# Nanobody substitutions at the surface of RsfS

The nanobody covered a largely hydrophobic surface of the ribosomal silencing factor RsfS from Clostridia, formed by a β-sheet, a neighbouring helical segment and the loops at their edges. All structures and binding effects described here came from computation, and none was measured.

Target sequence: MESNQNLAEEIGRLIDSKKGDDIVILDLRGISSVADYFVIASGNSDRQVVAIADHVEDELAKHGIYSKYKDGMKTGRWVVIDYHDILVHIFHKEERDYYNLERLWNDAKKIVLTVDSKGSIHYN

Starting nanobody: QVQLQESGGGLVQAGGSLRLSCAASGNTSGILATGWYRQAPGKEREFVASINFVGITDYADSVKGRFTISRDNAKNTVYLQMNSLKPEDTAVYYCAVGFGGLSRSERGYRYWGQGTQVTVSS

Predicted starting complex, target first:
């Protein structure tokens, strides 16, 4: 019943609960051969980036959802978590601006997530 | 679905040069990195070089200074210029595309070419 979009949104909520910033979901179905969704977010420090990544993995593991692969934890500058159809990208804020990953898909559907104090997702 | 076509391999004398090409076709949207790996007979496949979507390159220590990776966006093609070739560079060279990552792991790459043979004679 739940789609990969619902999982991507839940990952967005988990990132927000650890004070991740600028959370963007890209719907790349029919556009990218690499993944159906990217979840992109920023942390203010390398430690926060690692903490956000650990939190996402720990919480999803409680629901039997396990990452296939994870890269970048040693530096905390750009962490990728591979959930097969969903790639989670958590950047240190300086790396976020430098890579500007979203620019690769100027016309792709973008969901810019904000999570209010009640946990509700608002998107643009 | 992405198809990768390597070309430019062959037989070359030590000290010589070759340029490998990796042409990508099909749905190339979402490719964040292209990497080159090589496998000599009886050995594990090893990282050679990569270039990501912002143009950052990475090289294995064994090829740094001799090999150069570059990209031609207009042709959707990545090149590996191999100079000062040594017999130890003899291997099948594979190109691969995916998200890449920072660790040089093959697991960052979703699509692989069939490989092109490079043979360096002494």
């Amino acid at each position: 019943m739940e789609s990969n979009q619902n999982l991507a949104e839940e990952i967005g909520r988990l990132i927000d609960s650890k004070k991740g910033d600028d959370i963007v979901i890209l719907d790349l179905r029919g556009i990218s051969s690499v993944a159906d969704y990217f979840v992109i977010a920023s942390g203010n420090s390398d430690r926060q980036v690692v903490a956000i990544a650990d939190h996402v993995e720990d919480e999803l593991a409680k629901h039997g959802i396990y990452s296939k692969y994870k890269d970048g934890m040693k530096t905390g500058r750009w962490v990728v978590i591979d959930y097969h159809d969903i790639l989670v990208h958590i950047f240190h804020k300086e790396e976020r601006d430098y890579y500007n990953l979203e620019r690769l898909w100027n016309d792709a559907k973008k969901i810019v997530l904000t999570v209010d104090s009640k946990g509700s997702i608002h998107y643009n | 679905q992405v198809q990768l076509q390597e070309s430019g391999g062959g037989l070359v004398q030590a000290g010589g040069s070759l340029r490998l090409s990796c042409a990508a076709s099909g749905n190339t949207s979402g490719i964040l990195a292209t990497g080159w790996y090589r496998q000599a007979p009886g050995k594990e496949r090893e990282f050679v070089a990569s270039i990501n979507f912002v143009g950052i390159t990475d090289y294995a220590d064994s090829v740094k200074g001799r090999f150069t990776i570059s990209r031609d966006n207009a042709k959707n093609t990545v090149y590996l210029q191999m100079n000062s070739l040594k017999p130890e560079d003899t291997a099948v060279y594979y190109c691969a595309v995916g998200f890449g990552g920072l660790s040089r792991s093959e697991r960052g790459y979703r699509y692989w070419g069939q490989g092109t043979q490079v043979t360096v004679s002494s």

Residues were numbered sequentially along each chain, not by an antibody scheme. Initially, the binder's CDR1 lay along the target loop from Ile31 to Val34, CDR2 met the helical segment from Tyr98 to Leu104, and CDR3 crossed the sheet near Tyr69, Asp71 and Asp82. Each round was built on the running best and compared with it.

## Contacts across the three binding loops

In round 1, G30P gave a much lower predicted affinity. This CDR1 glycine had only grazed target Ser32, Val34 and Trp105, and the proline variant could not be placed with confidence. Proline restricts the backbone and may have distorted a loop whose neighbouring residues hydrogen-bonded to the target.

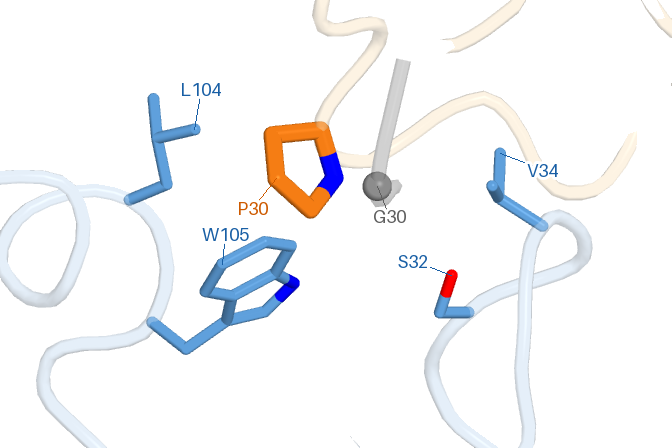
G30P laid onto the earlier pose near target Ser32, Val34, Leu104 and Trp105, with the old side chain gray, the new one orange and target residues blue. Throughout, dashed lines are the polar contacts of just the one model drawn; the text goes by what most predictions agree on, which may be fewer bonds.

Predicted affinity also fell sharply with F53V in round 2. The CDR2 phenylalanine had packed against target Trp78, Tyr99, Leu101 and Leu104, whereas valine yielded no reliable pose. A short, branched side chain probably could not span this hydrophobic patch.

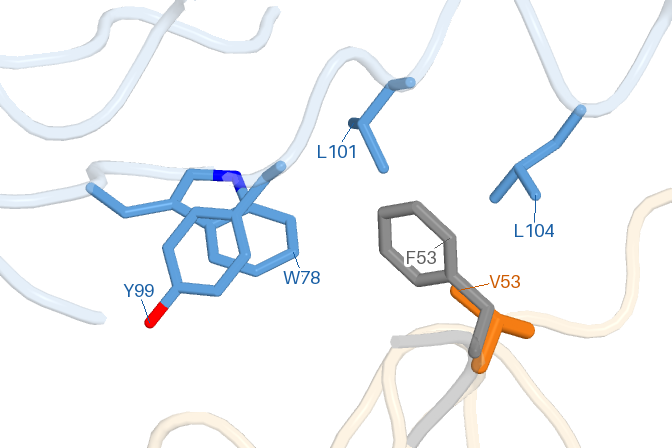
F53V with target Trp78, Tyr99, Leu101 and Leu104.

Round 3 introduced S105F in CDR3, and predicted affinity was far lower. The serine had rested against target Tyr69 and hydrogen-bonded to it. Phenylalanine lacks the hydroxyl and needs much more room, either of which could explain why no dependable complex emerged.

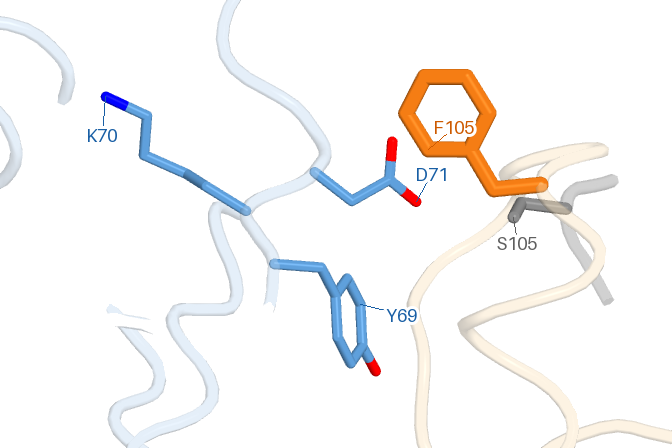
S105F beside target Tyr69, Lys70 and Asp71.

L102K, in round 4, lowered predicted affinity. The CDR3 leucine had hydrogen-bonded to target Asp71 through its backbone, and the lysine variant's placement was uncertain. Despite the nearby acid, a positive charge may have been unwelcome beside target Lys70 and Lys74.

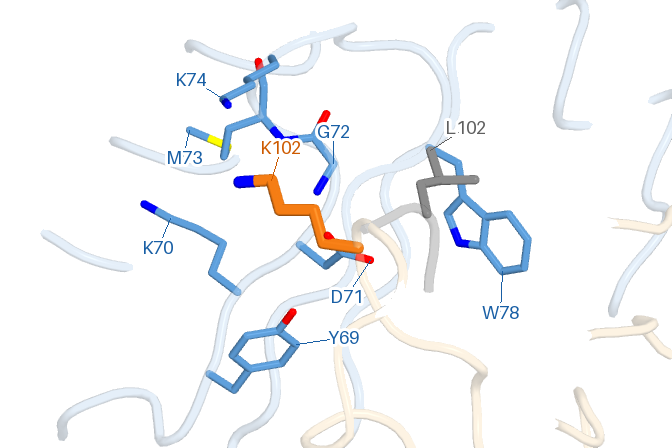
L102K laid onto the earlier pose near target Lys70, Asp71, Lys74 and Trp78.

## CDR2 and the helical segment

With I56V in round 5, predicted affinity was essentially unchanged. The binder's isoleucine had touched target Tyr98 and Tyr99, while valine reached only Tyr98, suggesting that the extra contact contributed little. Isoleucine was retained.

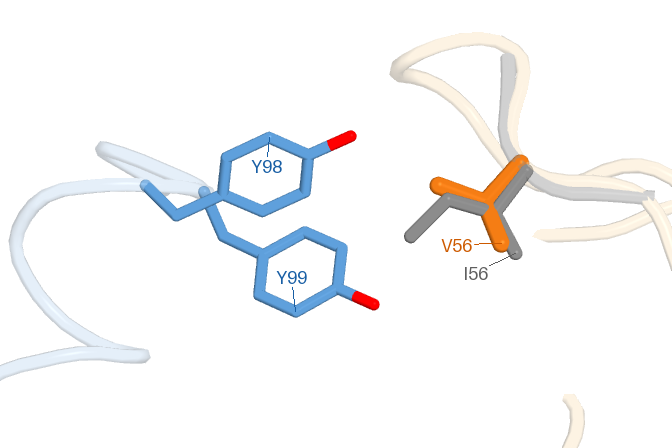
I56V against target Tyr98 and Tyr99.

Round 6 tested F53Y, which likewise left predicted affinity about level. Tyrosine kept the ring's packing on target Trp78, Tyr99, Leu101 and Leu104 and added a hydrogen bond to the Tyr99 backbone, while binder Leu32 gained contact with target Trp105. Considered alongside valine, this suggested that the aromatic ring mattered and the hydroxyl was merely tolerated. The starting design remained the running best.

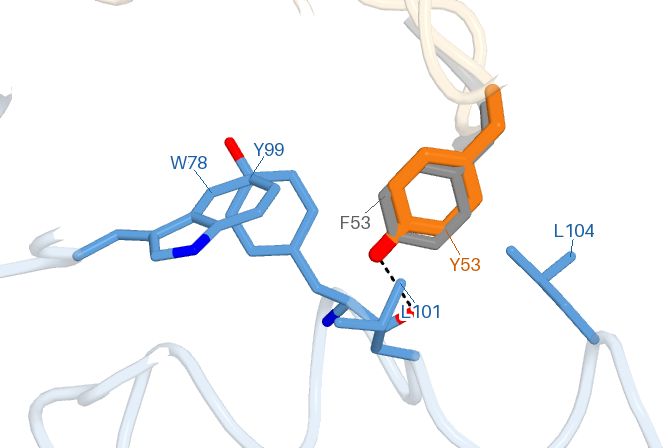
F53Y among target Trp78, Tyr99, Leu101 and Leu104.

## CDR3 beside target Asp71

Predicted affinity was lower for G101I in round 7. The binder's glycine had made only glancing contact with target Asp71, and isoleucine left the pose unresolved. The loop may have needed glycine's flexibility or lacked room for a branched side chain.

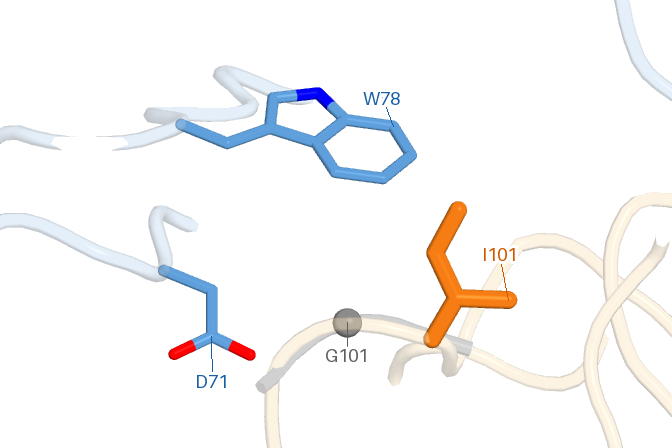
G101I near target Asp71 and Trp78.

In round 8, L102Q raised predicted affinity and became the running best. The backbone hydrogen bond that leucine had made to target Asp71 was absent from this model, but glutamine packed against target Trp78. Given the lysine result, a polar but uncharged side chain seemed to suit this boundary between acidic and aromatic residues.

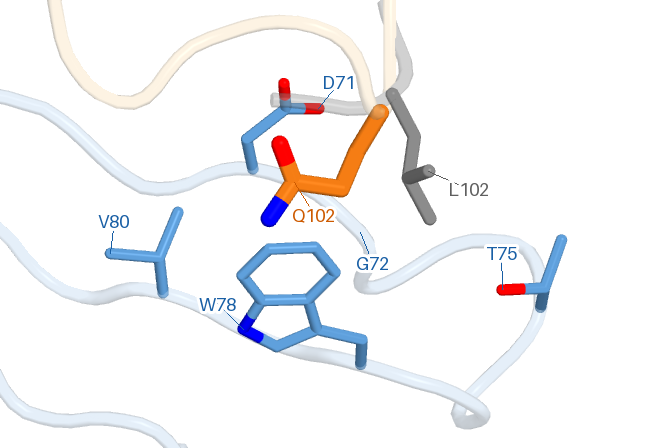
L102Q with target Asp71, Thr75, Trp78 and Val80.

## The hydrophobic centre and the sheet edge

L32I made no appreciable difference to predicted affinity in round 9 and was not kept. Like the CDR1 leucine, isoleucine packed on target Phe38 and Leu101, and it also reached Trp78. Elsewhere, binder Phe99 gained contact with target Val34, and binder Ser105 a hydrogen bond to target Tyr69. These additions brought no evident benefit.

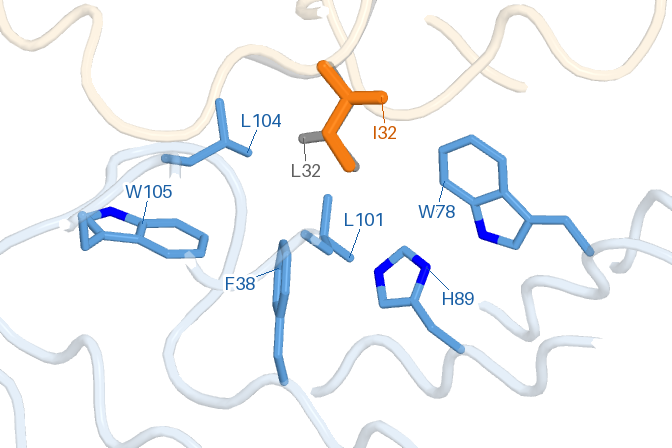
L32I facing target Phe38, Trp78 and Leu101.

Round 10 brought R107M and a higher predicted affinity. The CDR3 arginine had hydrogen-bonded to the backbone of target Lys68 and packed on Tyr69, whereas methionine packed on both. It plausibly offered nonpolar contact with the ring and the lysine's hydrocarbon stem without placing another positive charge there. Although binder Phe99 lost contact with target Asp82, the substitution joined L102Q in the running best.

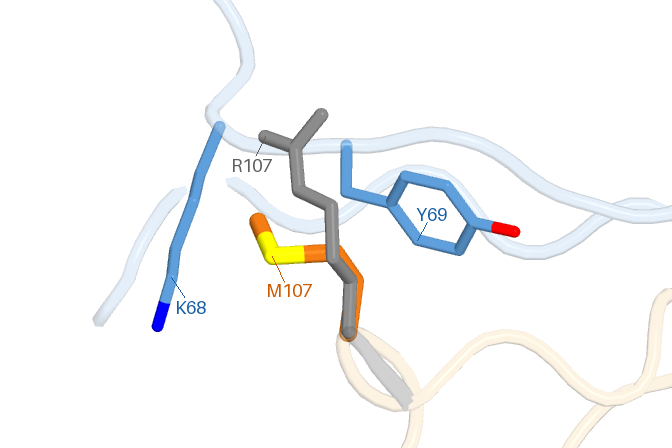
R107M against target Lys68 and Tyr69.

For L32F, in round 11, predicted affinity was much lower. The ring kept leucine's contacts with target Phe38 and Leu101 and extended to Leu104 and Trp105. Among several surrounding changes, however, binder Ser29 lost hydrogen bonds to target Ser32 and Trp105, and binder Phe53 lost contact with target Trp78. The larger residue may have crowded its neighbours despite touching more of the target.

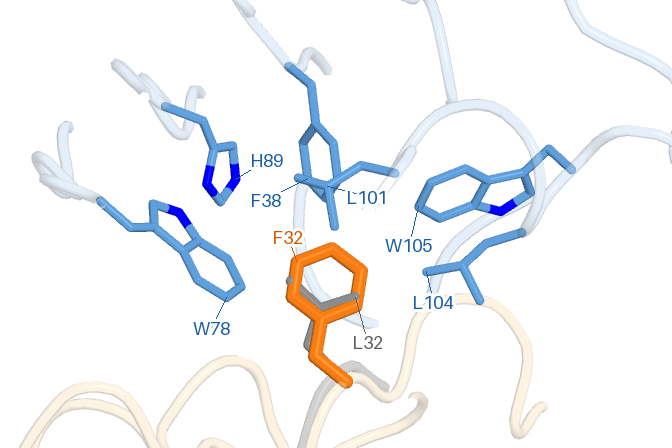
L32F among target Phe38, Leu101, Leu104 and Trp105.

L32A increased predicted affinity in round 12 and was carried forward with L102Q/R107M. Alanine gave up leucine's packing, only brushing target Leu101 and Leu104, and the binder shifted. Binder Gln102 now packed on target Trp78 and hydrogen-bonded to Tyr99, while binder Phe99 met target Val34. Binder Asn27 and Ser29 lost hydrogen bonds to target Ser32, Ser33 and Trp105 between them. With isoleucine neutral and phenylalanine unfavourable, the likely explanation was that removing bulk let the other loops settle better.

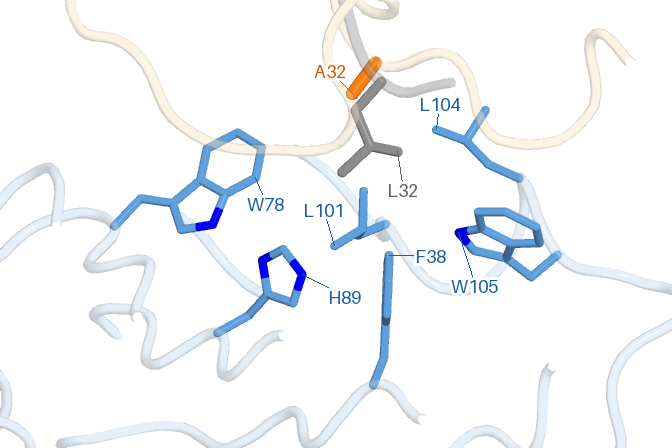
L32A opposite target Phe38, Leu101 and Leu104.

## Loop positions near target Trp105 and Val80

Round 13 tested G30R, for which predicted affinity dropped steeply. In the shifted pose, the binder's glycine had formed a main-chain hydrogen bond with target Leu104, but arginine gave no trustworthy pose. So close an approach probably left little space for a long side chain.

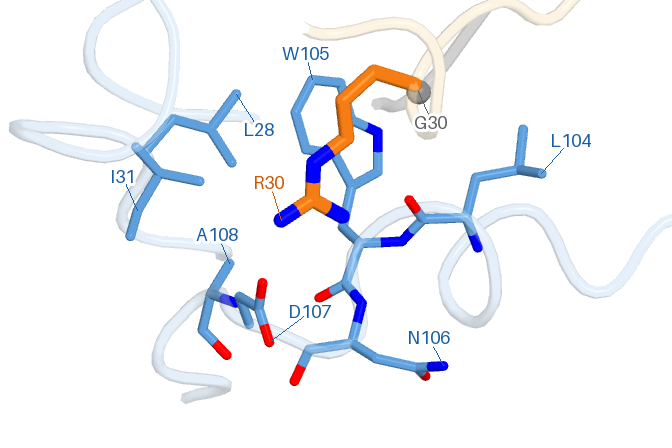
G30R laid onto the earlier pose near target Ile31, Leu104, Trp105 and Asp107.

F99W produced a far lower predicted affinity in round 14. The CDR3 phenylalanine, originally against the sheet, had by then come to pack on target Val34 and Trp105. The tryptophan variant could not be positioned reliably, perhaps because its larger ring system did not fit.

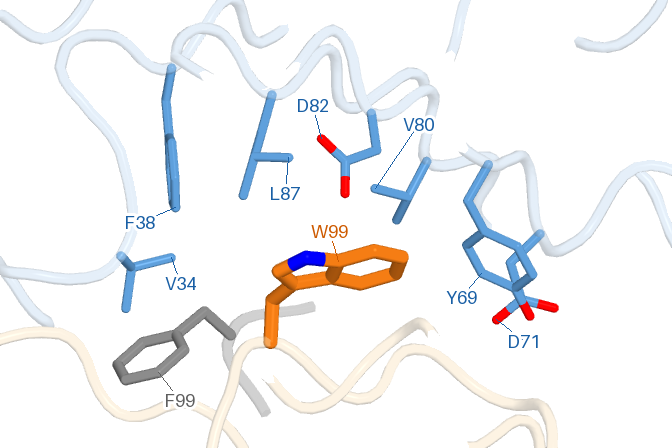
F99W with target Val34, Phe38, Tyr69, Val80 and Leu87.

Predicted affinity was again much lower with G30F in round 15. No convincing complex replaced the one in which glycine had hydrogen-bonded to the target Leu104 backbone. Proline, arginine and phenylalanine differ widely in chemistry, so their shared outcome pointed to a need for glycine's small size or backbone freedom.

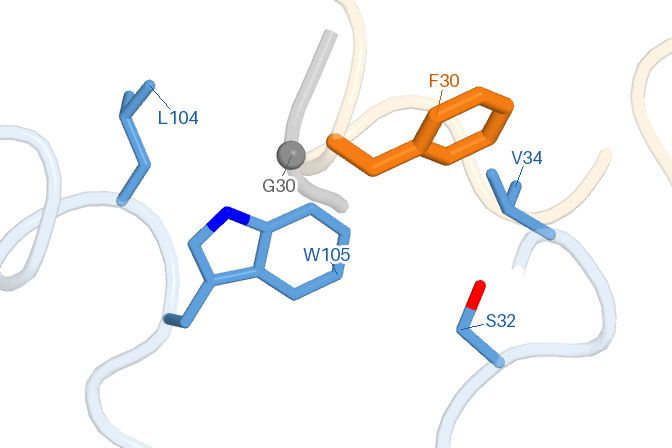
G30F near target Ser32, Val34, Leu104 and Trp105.

In round 16, G101E greatly reduced predicted affinity. The binder's glycine had lightly touched target Asp71, Trp78 and Val80, and the glutamate variant had no well-defined pose. As with isoleucine, added bulk or lost flexibility was a likely cause, possibly compounded here by repulsion from Asp71.

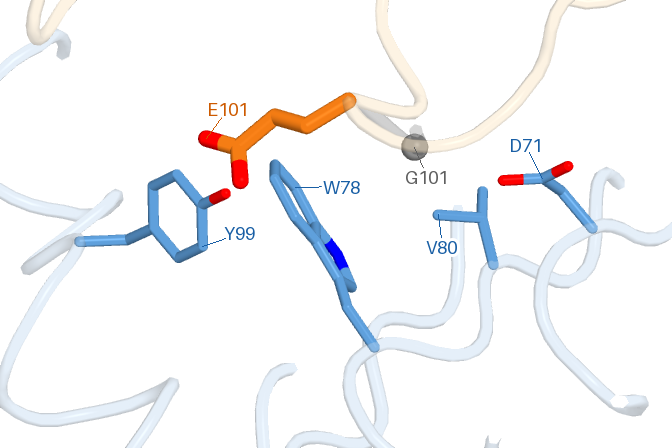
G101E laid onto the earlier pose near target Asp71, Trp78, Val80 and Tyr99.

G100P, in round 17, left predicted affinity far lower. This CDR3 glycine had skimmed target Trp78, Val80 and His89, and the proline variant's placement was unreliable. Those slight contacts did not explain the loss, which may instead have reflected an altered loop shape.

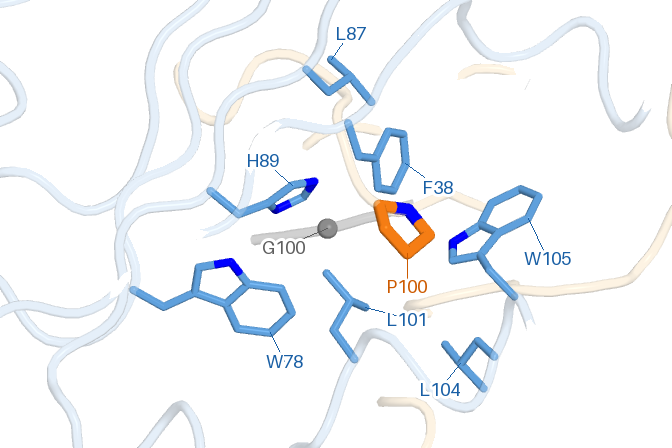
G100P laid onto the earlier pose near target Phe38, Trp78, Leu87 and His89.

## The assembled interface

The best design overall was L32A/L102Q/R107M. Its interface was modelled with confidence, and its predicted affinity was much higher than that of the starting nanobody.

Final nanobody: QVQLQESGGGLVQAGGSLRLSCAASGNTSGIAATGWYRQAPGKEREFVASINFVGITDYADSVKGRFTISRDNAKNTVYLQMNSLKPEDTAVYYCAVGFGGQSRSEMGYRYWGQGTQVTVSS

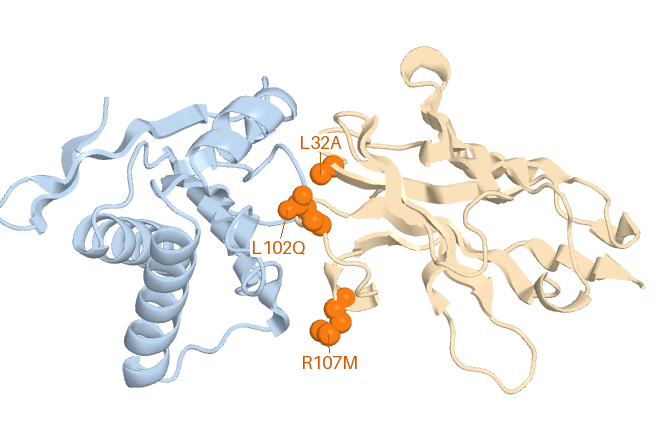
The final complex, with the target pale blue, the binder pale orange and the side chains that differ from the start shown as orange spheres.

Against the target's helical segment, the predictions favoured an aromatic residue, phenylalanine or tyrosine, at binder position 53, supported by aliphatic residues at 54 and 56 beside target Tyr98. In CDR3 they favoured phenylalanine over tryptophan at 99, neutral glutamine at 102 against target Trp78 and Tyr99, serine over phenylalanine at 105, and methionine at 107 along target Lys68 and Tyr69. Binder Ser103 hydrogen-bonded to target Tyr69 and Asp71, and binder Arg110 formed a salt bridge with target Asp82, although neither was varied.

Where the loops approached the target closely, the predictions favoured small residues: alanine at binder position 32 and glycine at 30, 100 and 101. They argued against bulk or rigidity at those sites, against losing the ring at 53, and against positive charge at 102 or 107. Additional contacts alone were a poor guide to predicted affinity on this surface.